Biochemist: The target is an HTH deoR-type domain-containing protein from Pseudomonas: MRPNERRQHILELLRQRERISVEELARITATSQETIRRDLSDLAESGLVTKFHGGAALPLPASTKTPSRPA

The starting antibody Fv, numbered sequentially along each chain, is: VH: QVQLVQSGGEVKKPGASVKVSCKASGYTFTKHGISWVRQAPGQGLEWMGWIGTSEDYIKYAQKVQGRVSMTIDTHTSTANMELRSLRSDDTAVYYCAKEGGGDDDSSSDYALDVWGQGTTVTVSS VL: DVVMTQSPLSLPVTLGQPASISCRSSQSLQLANVDNYLSWFQQRPGQSPRRLIYKASNRASGVPDRFSGSGSGTDFTLKISRVEAEDVGVYYCMQDLKSPYTFGGGTKVEIK

This is the structural model for those sequences.
Amino acid sequence: MRPNERRQHILELLRQRERISVEELARITATSQETIRRDLSDLAESGLVTKFHGGAALPLPASTKTPSRPA
Amino acid sequence: QVQLVQSGGEVKKPGASVKVSCKASGYTFTKHGISWVRQAPGQGLEWMGWIGTSEDYIKYAQKVQGRVSMTIDTHTSTANMELRSLRSDDTAVYYCAKEGGGDDDSSSDYALDVWGQGTTVTVSS
Amino acid sequence: DVVMTQSPLSLPVTLGQPASISCRSSQSLQLANVDNYLSWFQQRPGQSPRRLIYKASNRASGVPDRFSGSGSGTDFTLKISRVEAEDVGVYYCMQDLKSPYTFGGGTKVEIK
């Protein structure tokens, strides 16, 4: 699967499941975990996902975030 | 051994606020999110929200949106949940639960795998 | 929201006999024809919930092998092959495909 097709597939999966691990994405897309981590980094740099330790989700809309708190 | 130890029970009046703390041990706190779940007396379980490994990613259940704040303190390995503007139907046992599996960065399963002992919050008029 | 429906609500069982609990979801919990995002929890009297099963059929660490989960899509089953006294409690299914994560109403297992 070409990199752009794989990244689009990752985004489609994240629309179906709130959060998905690197292990799950690698299994579903039939690629290495290293490749998935690189894809997630690229998608996060483009603002298309939020990365967690071991996985990713779609970014939250601003209205669902916790209100500002003092630093 | 993974363990979540919660703060003690509280009795509150309607309109007040409550903060429940959840201290984690036995795993790398910054690698796993925390969910909060409550259980009203004699009732089932209701998910309230979760906080990821940073405060930049938080999701609240719609029913409590606007009244709840979830935070983490990585220095003390503690998650906190504050519920404001308490009503009598907020009377429940509040649980924190660890998300994910082991400490490796690729095997998280995002299921609620270890639960705290629960904190009873009673809201009485 | 995904609605989770358990049956039966109450399950009296004889020690040493099998028990079976059903959970149905209002939408498929299956992703990419691979994983089903359904967990089972046990809550013993006076205790917090304990995870038994994740992703429909994977037994959590430390859970006895008399517990097994099966099913896919919208229909799921928890089985206890030989009920023991310590299995008394309320059992809940939960979906974690999409927020808000939602639980079934519970099945109370009692020894008759």

All structures and mutation effects here are computed predictions, not measurements.

Tell me plainly whether heavy K31Y helps or harms binding.

Structural biologist: It helps, by prediction, and joins the template, our best design so far. In CDR-H1, both lysine and tyrosine rest against target His53, but an aromatic ring may suit the histidine better. Elsewhere, heavy Tyr110 loses target Ser21, and light Asp96 loses its salt bridge to target Arg17.

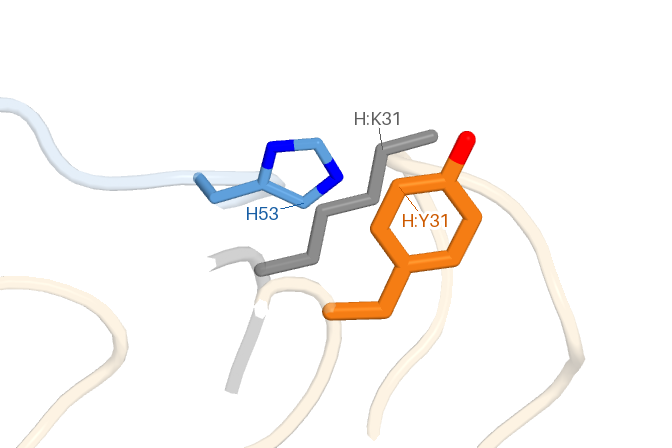
Heavy K31Y beside target His53, with the old side chain gray, the new one orange and the target blue. Only one of the repeated predictions is pictured each time, with dashes for its possible hydrogen bonds; the description keeps to bonds found in a majority of the models.

Biochemist: What does heavy Y31D do to affinity?

Structural biologist: It lowers predicted affinity, so tyrosine stays. Aspartate keeps the contact with target His53 and adds a hydrogen bond, but heavy Asp105 and Ser106 lose backbone bonds to target Gly54 and Glu23. The new bond apparently cannot compensate.

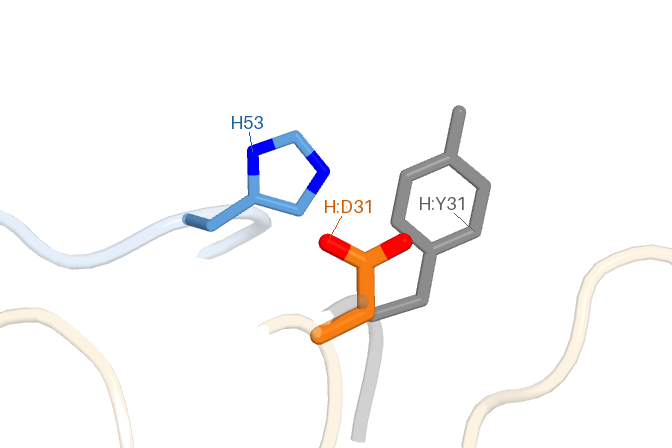
Heavy Y31D beside target His53.

Biochemist: Does heavy Y110F reduce the hold on the target?

Structural biologist: No, the modelled hold becomes firmer, and the mutation is kept. This CDR-H3 ring still lies against target Arg19 and Ile20, and now meets Ser21 too. Shedding the hydroxyl may let it settle more snugly.

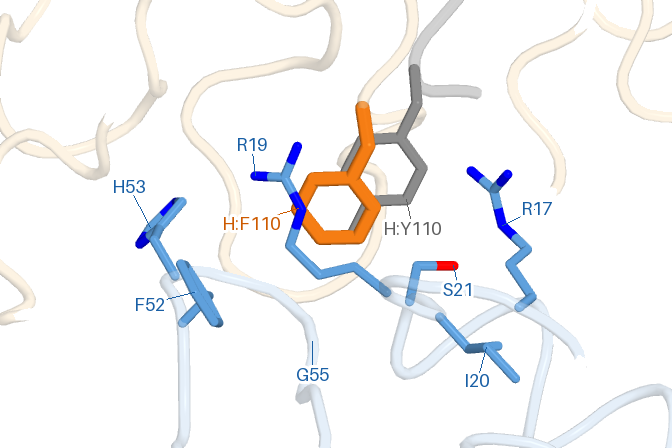
Heavy Y110F among target Arg19, Ile20, Ser21 and Phe52.

Biochemist: Verdict on heavy D105N + D109E?

Structural biologist: Neutral in the prediction, so the template stands. In CDR-H3, Asp105 forms a salt bridge with target Arg37, contacts His53 and bonds to the Gly54 backbone, whereas asparagine only grazes the latter two. Heavy residue 109 keeps its backbone bond to target Arg17. The contacts don't explain why the losses cost so little.

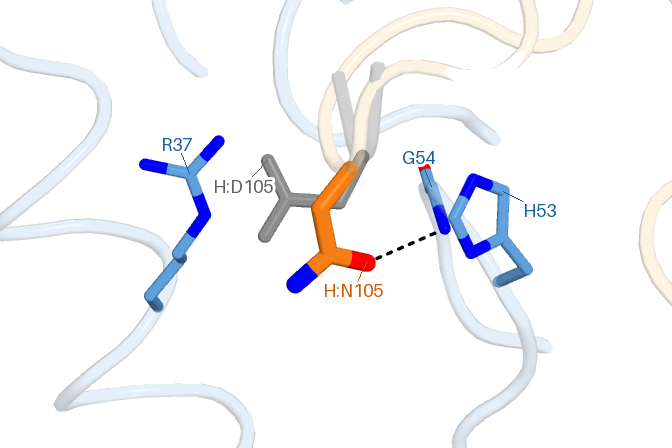
Heavy D105N with target Arg37, His53 and Gly54.

Biochemist: Explain what heavy Y31T + light L97E does to binding.

Structural biologist: It greatly impairs predicted binding and is dropped. Threonine still touches target His53, though without a ring. In CDR-L3, glutamate gains a salt bridge to target Arg17, where leucine packs, but loses the backbone bond to target Glu18. Heavy Trp50 also parts from that Glu18. Either mutation could be responsible.

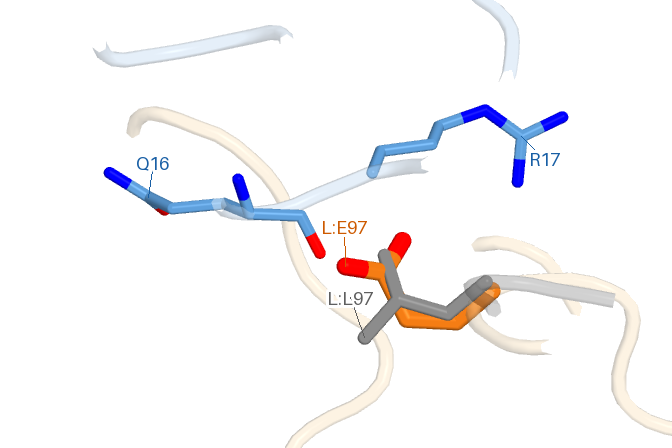
Light L97E beside target Gln16 and Arg17.

Biochemist: Does heavy I51K + E55S help or harm?

Structural biologist: It harms computed binding, and neither is kept. In CDR-H2, residue 51 loses its faint touch on target Ser68, while serine only brushes target Phe52, against which glutamate packs. Reduced packing may matter, as may putting a charge in place of a hydrophobic residue.

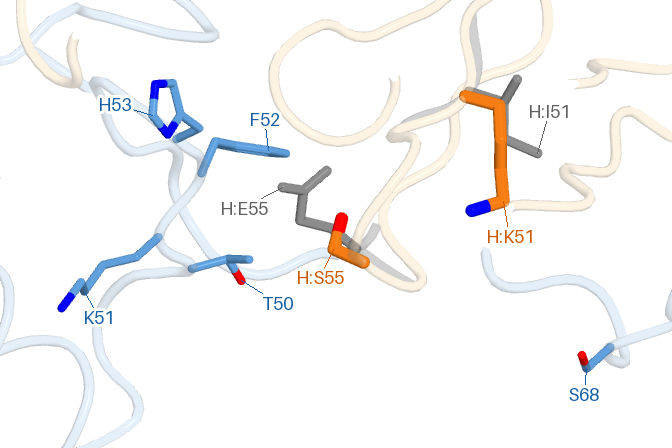
Heavy I51K + E55S with target Thr50, Lys51, Phe52, His53 and Ser68.

Biochemist: Tell me what heavy S108P does to affinity.

Structural biologist: It leaves expected affinity about unchanged, so serine stays. This CDR-H3 residue trades a hydrogen bond to the target His53 backbone for packing against target Ser21 and Gly54, perhaps an even exchange. Heavy Trp50 again leaves target Glu18, so that loss need not be costly.

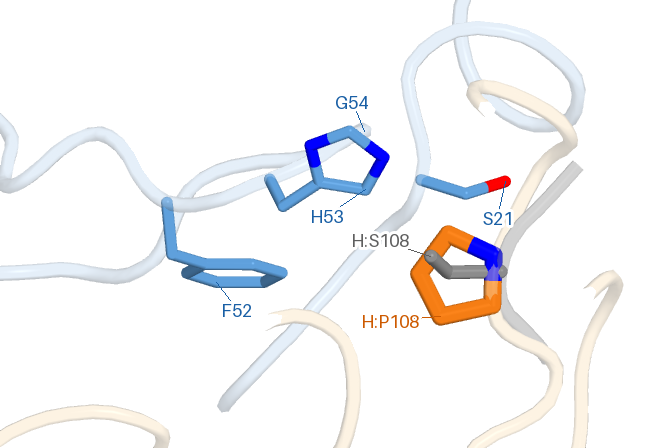
Heavy S108P among target Ser21, Phe52, His53 and Gly54.

Biochemist: Does light L97D weaken the hold?

Structural biologist: Yes, the predicted hold is much reduced, and leucine stays. Aspartate forms a salt bridge with target Arg17 but gives up the packing there and the backbone bond to target Glu18. Heavy Asp105 and Trp50 lose contacts too. Together with the glutamate trial, this suggests that an acid is a poor substitute for nonpolar surface here.

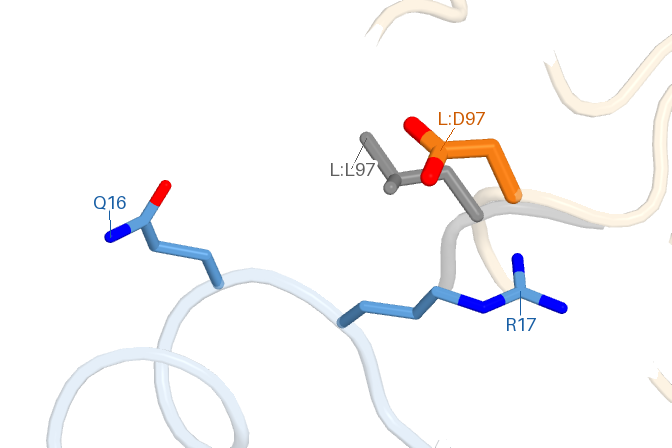
Light L97D beside target Gln16 and Arg17.

Biochemist: Verdict on heavy K59D + light D35E?

Structural biologist: Detrimental, as modelled, so the template is unchanged. In CDR-H2, Lys59 pairs with target Glu18 and touches target Leu60. Aspartate instead puts a like charge beside Glu18, which also loses its hydrogen bonds to light Ser99. In CDR-L1, glutamate keeps the salt bridge to target Arg27 and now presses against the nearby target Glu24. Repulsion is a plausible cause, but the trial doesn't separate the mutations.

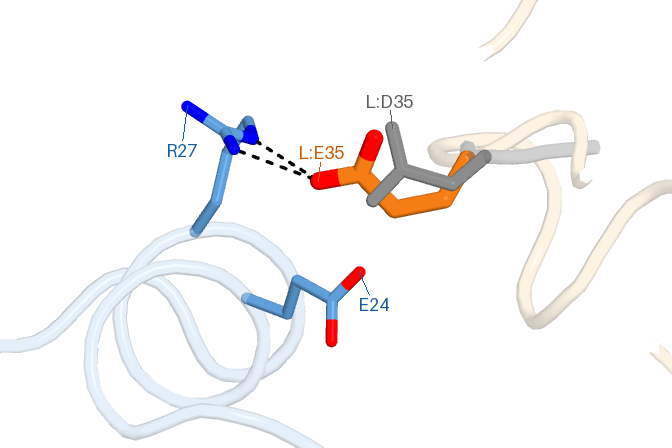
Light D35E with target Glu24 and Arg27.

Biochemist: Explain what heavy G102E + light L31S does.

Structural biologist: It severely impairs predicted binding and is discarded. In the template, Leu31 of CDR-L1 nestles among target Leu13, Gln16, Arg17, Ile20 and Ile28, while Gly102 of CDR-H3 hardly reaches target His53. The mutant cannot be placed reliably, so its contacts are unknown. Serine would probably fill that largely hydrophobic patch poorly, but replacing glycine could also strain the heavy loop.

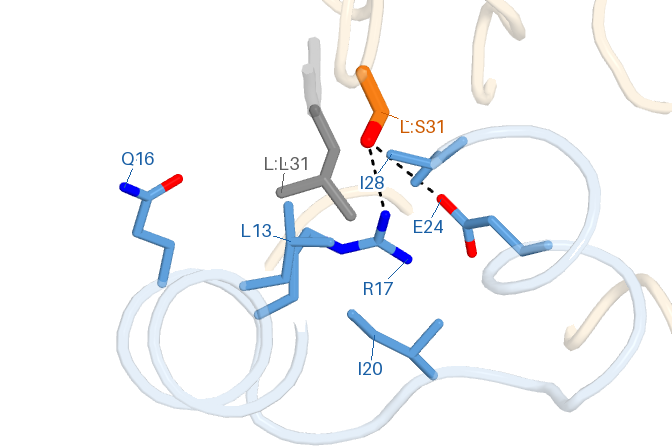
Light L31S with target Leu13, Gln16, Arg17, Ile20 and Ile28.

Biochemist: Does heavy G52I + light L97F help or harm?

Structural biologist: It helps predicted binding, and both enter the template. In CDR-H2, isoleucine reaches target Phe52, where glycine has no lasting contact. Light Phe97 lies against target Gln16 as well as Arg17, and its backbone bonds to Arg17 instead of Glu18. Both add nonpolar contact, which may explain the gain, but neither can be credited alone.

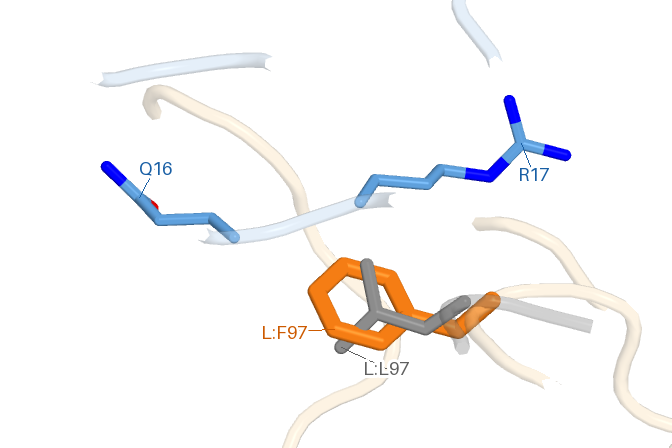
Light L97F beside target Gln16 and Arg17.

Biochemist: What does heavy S106D do to affinity?

Structural biologist: It leaves computed affinity essentially unchanged and isn't adopted. Either residue at this CDR-H3 position merely skims target Glu23, Gln33 and Arg37, probably too lightly for the charge to matter.

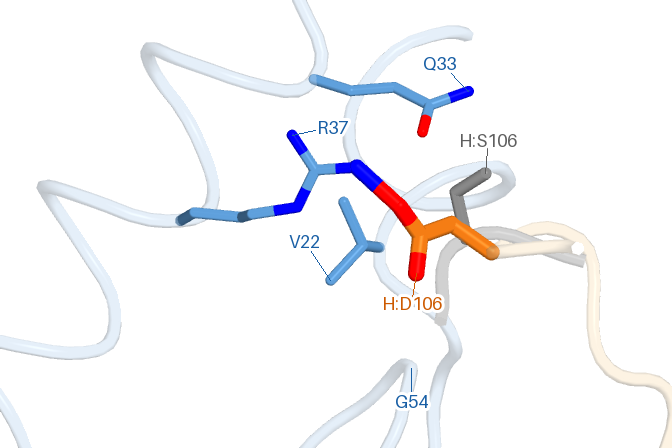
Heavy S106D with target Val22, Gln33, Arg37 and Gly54.

Biochemist: Does heavy E55K + light V34I loosen the hold?

Structural biologist: No, the predicted hold is about the same, and the template stands. Heavy residue 55 only grazes target Lys51 and Phe52 with either charge. In CDR-L1, isoleucine sits against target Ile28 just as valine does.

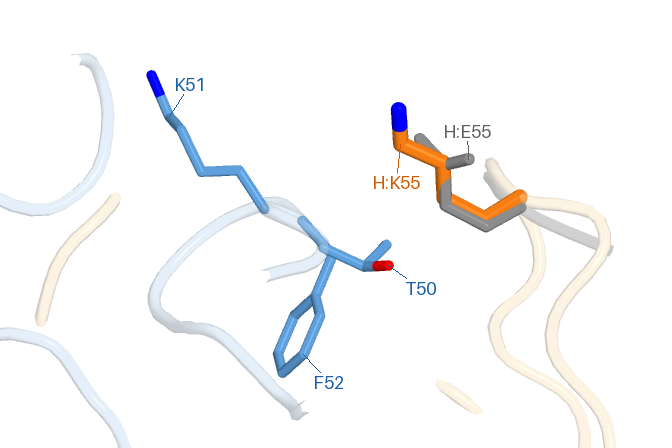
Heavy E55K near target Thr50, Lys51 and Phe52.

Biochemist: Verdict on heavy D104S?

Structural biologist: Neutral, by prediction, so aspartate stays. In CDR-H3, a glancing contact with target His53 becomes a backbone hydrogen bond, and heavy Ser106 gains contacts with target Val22 and Glu23. Why these bring no benefit is unclear.

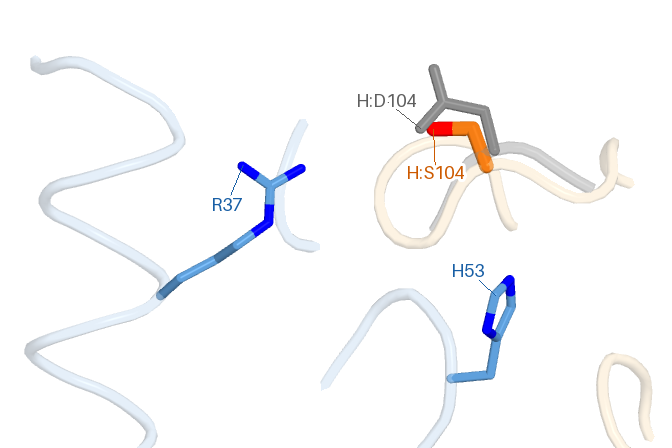
Heavy D104S with target Arg37 and His53.

Biochemist: Explain what heavy Y31F + S106D does to binding.

Structural biologist: It leaves modelled binding about unchanged, and neither is kept. Phenylalanine meets target His53 as tyrosine does, and aspartate remains at the fringe of target Glu23 and Gln33. Since S106D alone is neutral, the tyrosine hydroxyl appears dispensable.

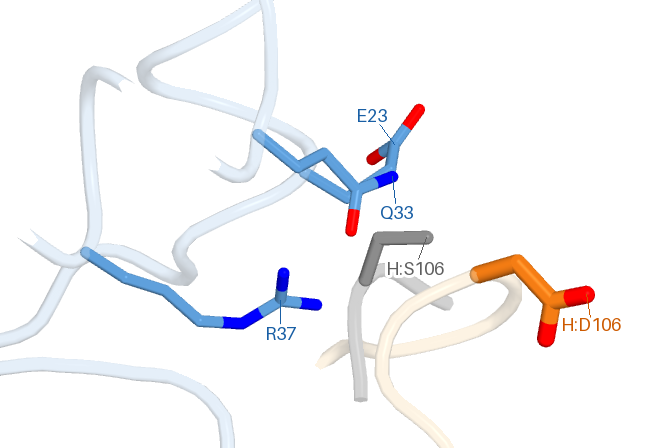
Heavy S106D near target Glu23, Gln33 and Arg37.

Biochemist: Which design is best overall?

Structural biologist: The one carrying heavy K31Y + G52I + Y110F and light L97F. It is predicted to bind far better than the starting design, with moderate confidence in the interface. Its sequence is: VH: QVQLVQSGGEVKKPGASVKVSCKASGYTFTYHGISWVRQAPGQGLEWMGWIITSEDYIKYAQKVQGRVSMTIDTHTSTANMELRSLRSDDTAVYYCAKEGGGDDDSSSDFALDVWGQGTTVTVSS VL: DVVMTQSPLSLPVTLGQPASISCRSSQSLQLANVDNYLSWFQQRPGQSPRRLIYKASNRASGVPDRFSGSGSGTDFTLKISRVEAEDVGVYYCMQDFKSPYTFGGGTKVEIK

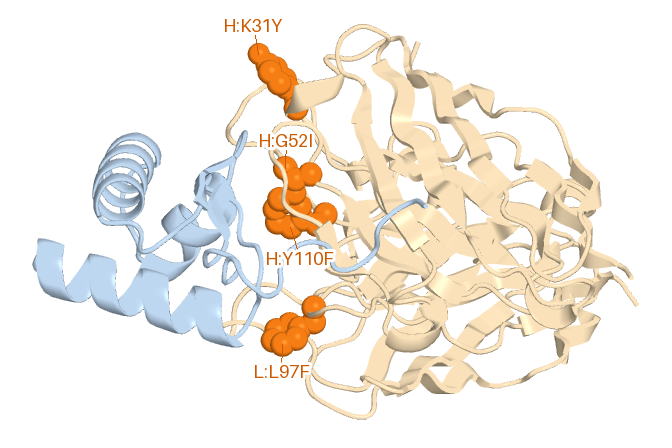
The final complex, with the target pale blue, the binder pale orange and the mutated side chains as orange spheres.

Biochemist: What does this target want from a binder?

Structural biologist: The predictions favor aromatic and nonpolar packing: a ring at heavy 31 against target His53, and phenylalanine at heavy 110 against target Arg19, Ile20 and Ser21. They also favor heavy Ile52 on target Phe52 together with light Phe97 on target Gln16 and Arg17. Light Leu31 covers the patch around target Leu13 and Ile28, and heavy Tyr57, never varied, covers target Thr50, Ala57 and Leu60.

The best design also retains salt bridges from heavy Glu99 to target Arg19, light Asp96 to target Arg17, light Asp35 to target Arg27 and light Lys55 to target Glu24, though none is tested alone.

The predictions disfavor aspartate at light 97 or heavy 31, even though each gains a polar bond. Paired mutations also caution against an acid at heavy 59 and a small polar residue at light 31. The substitutions tried at heavy 104, 105, 106, 108 and 109 make little predicted difference.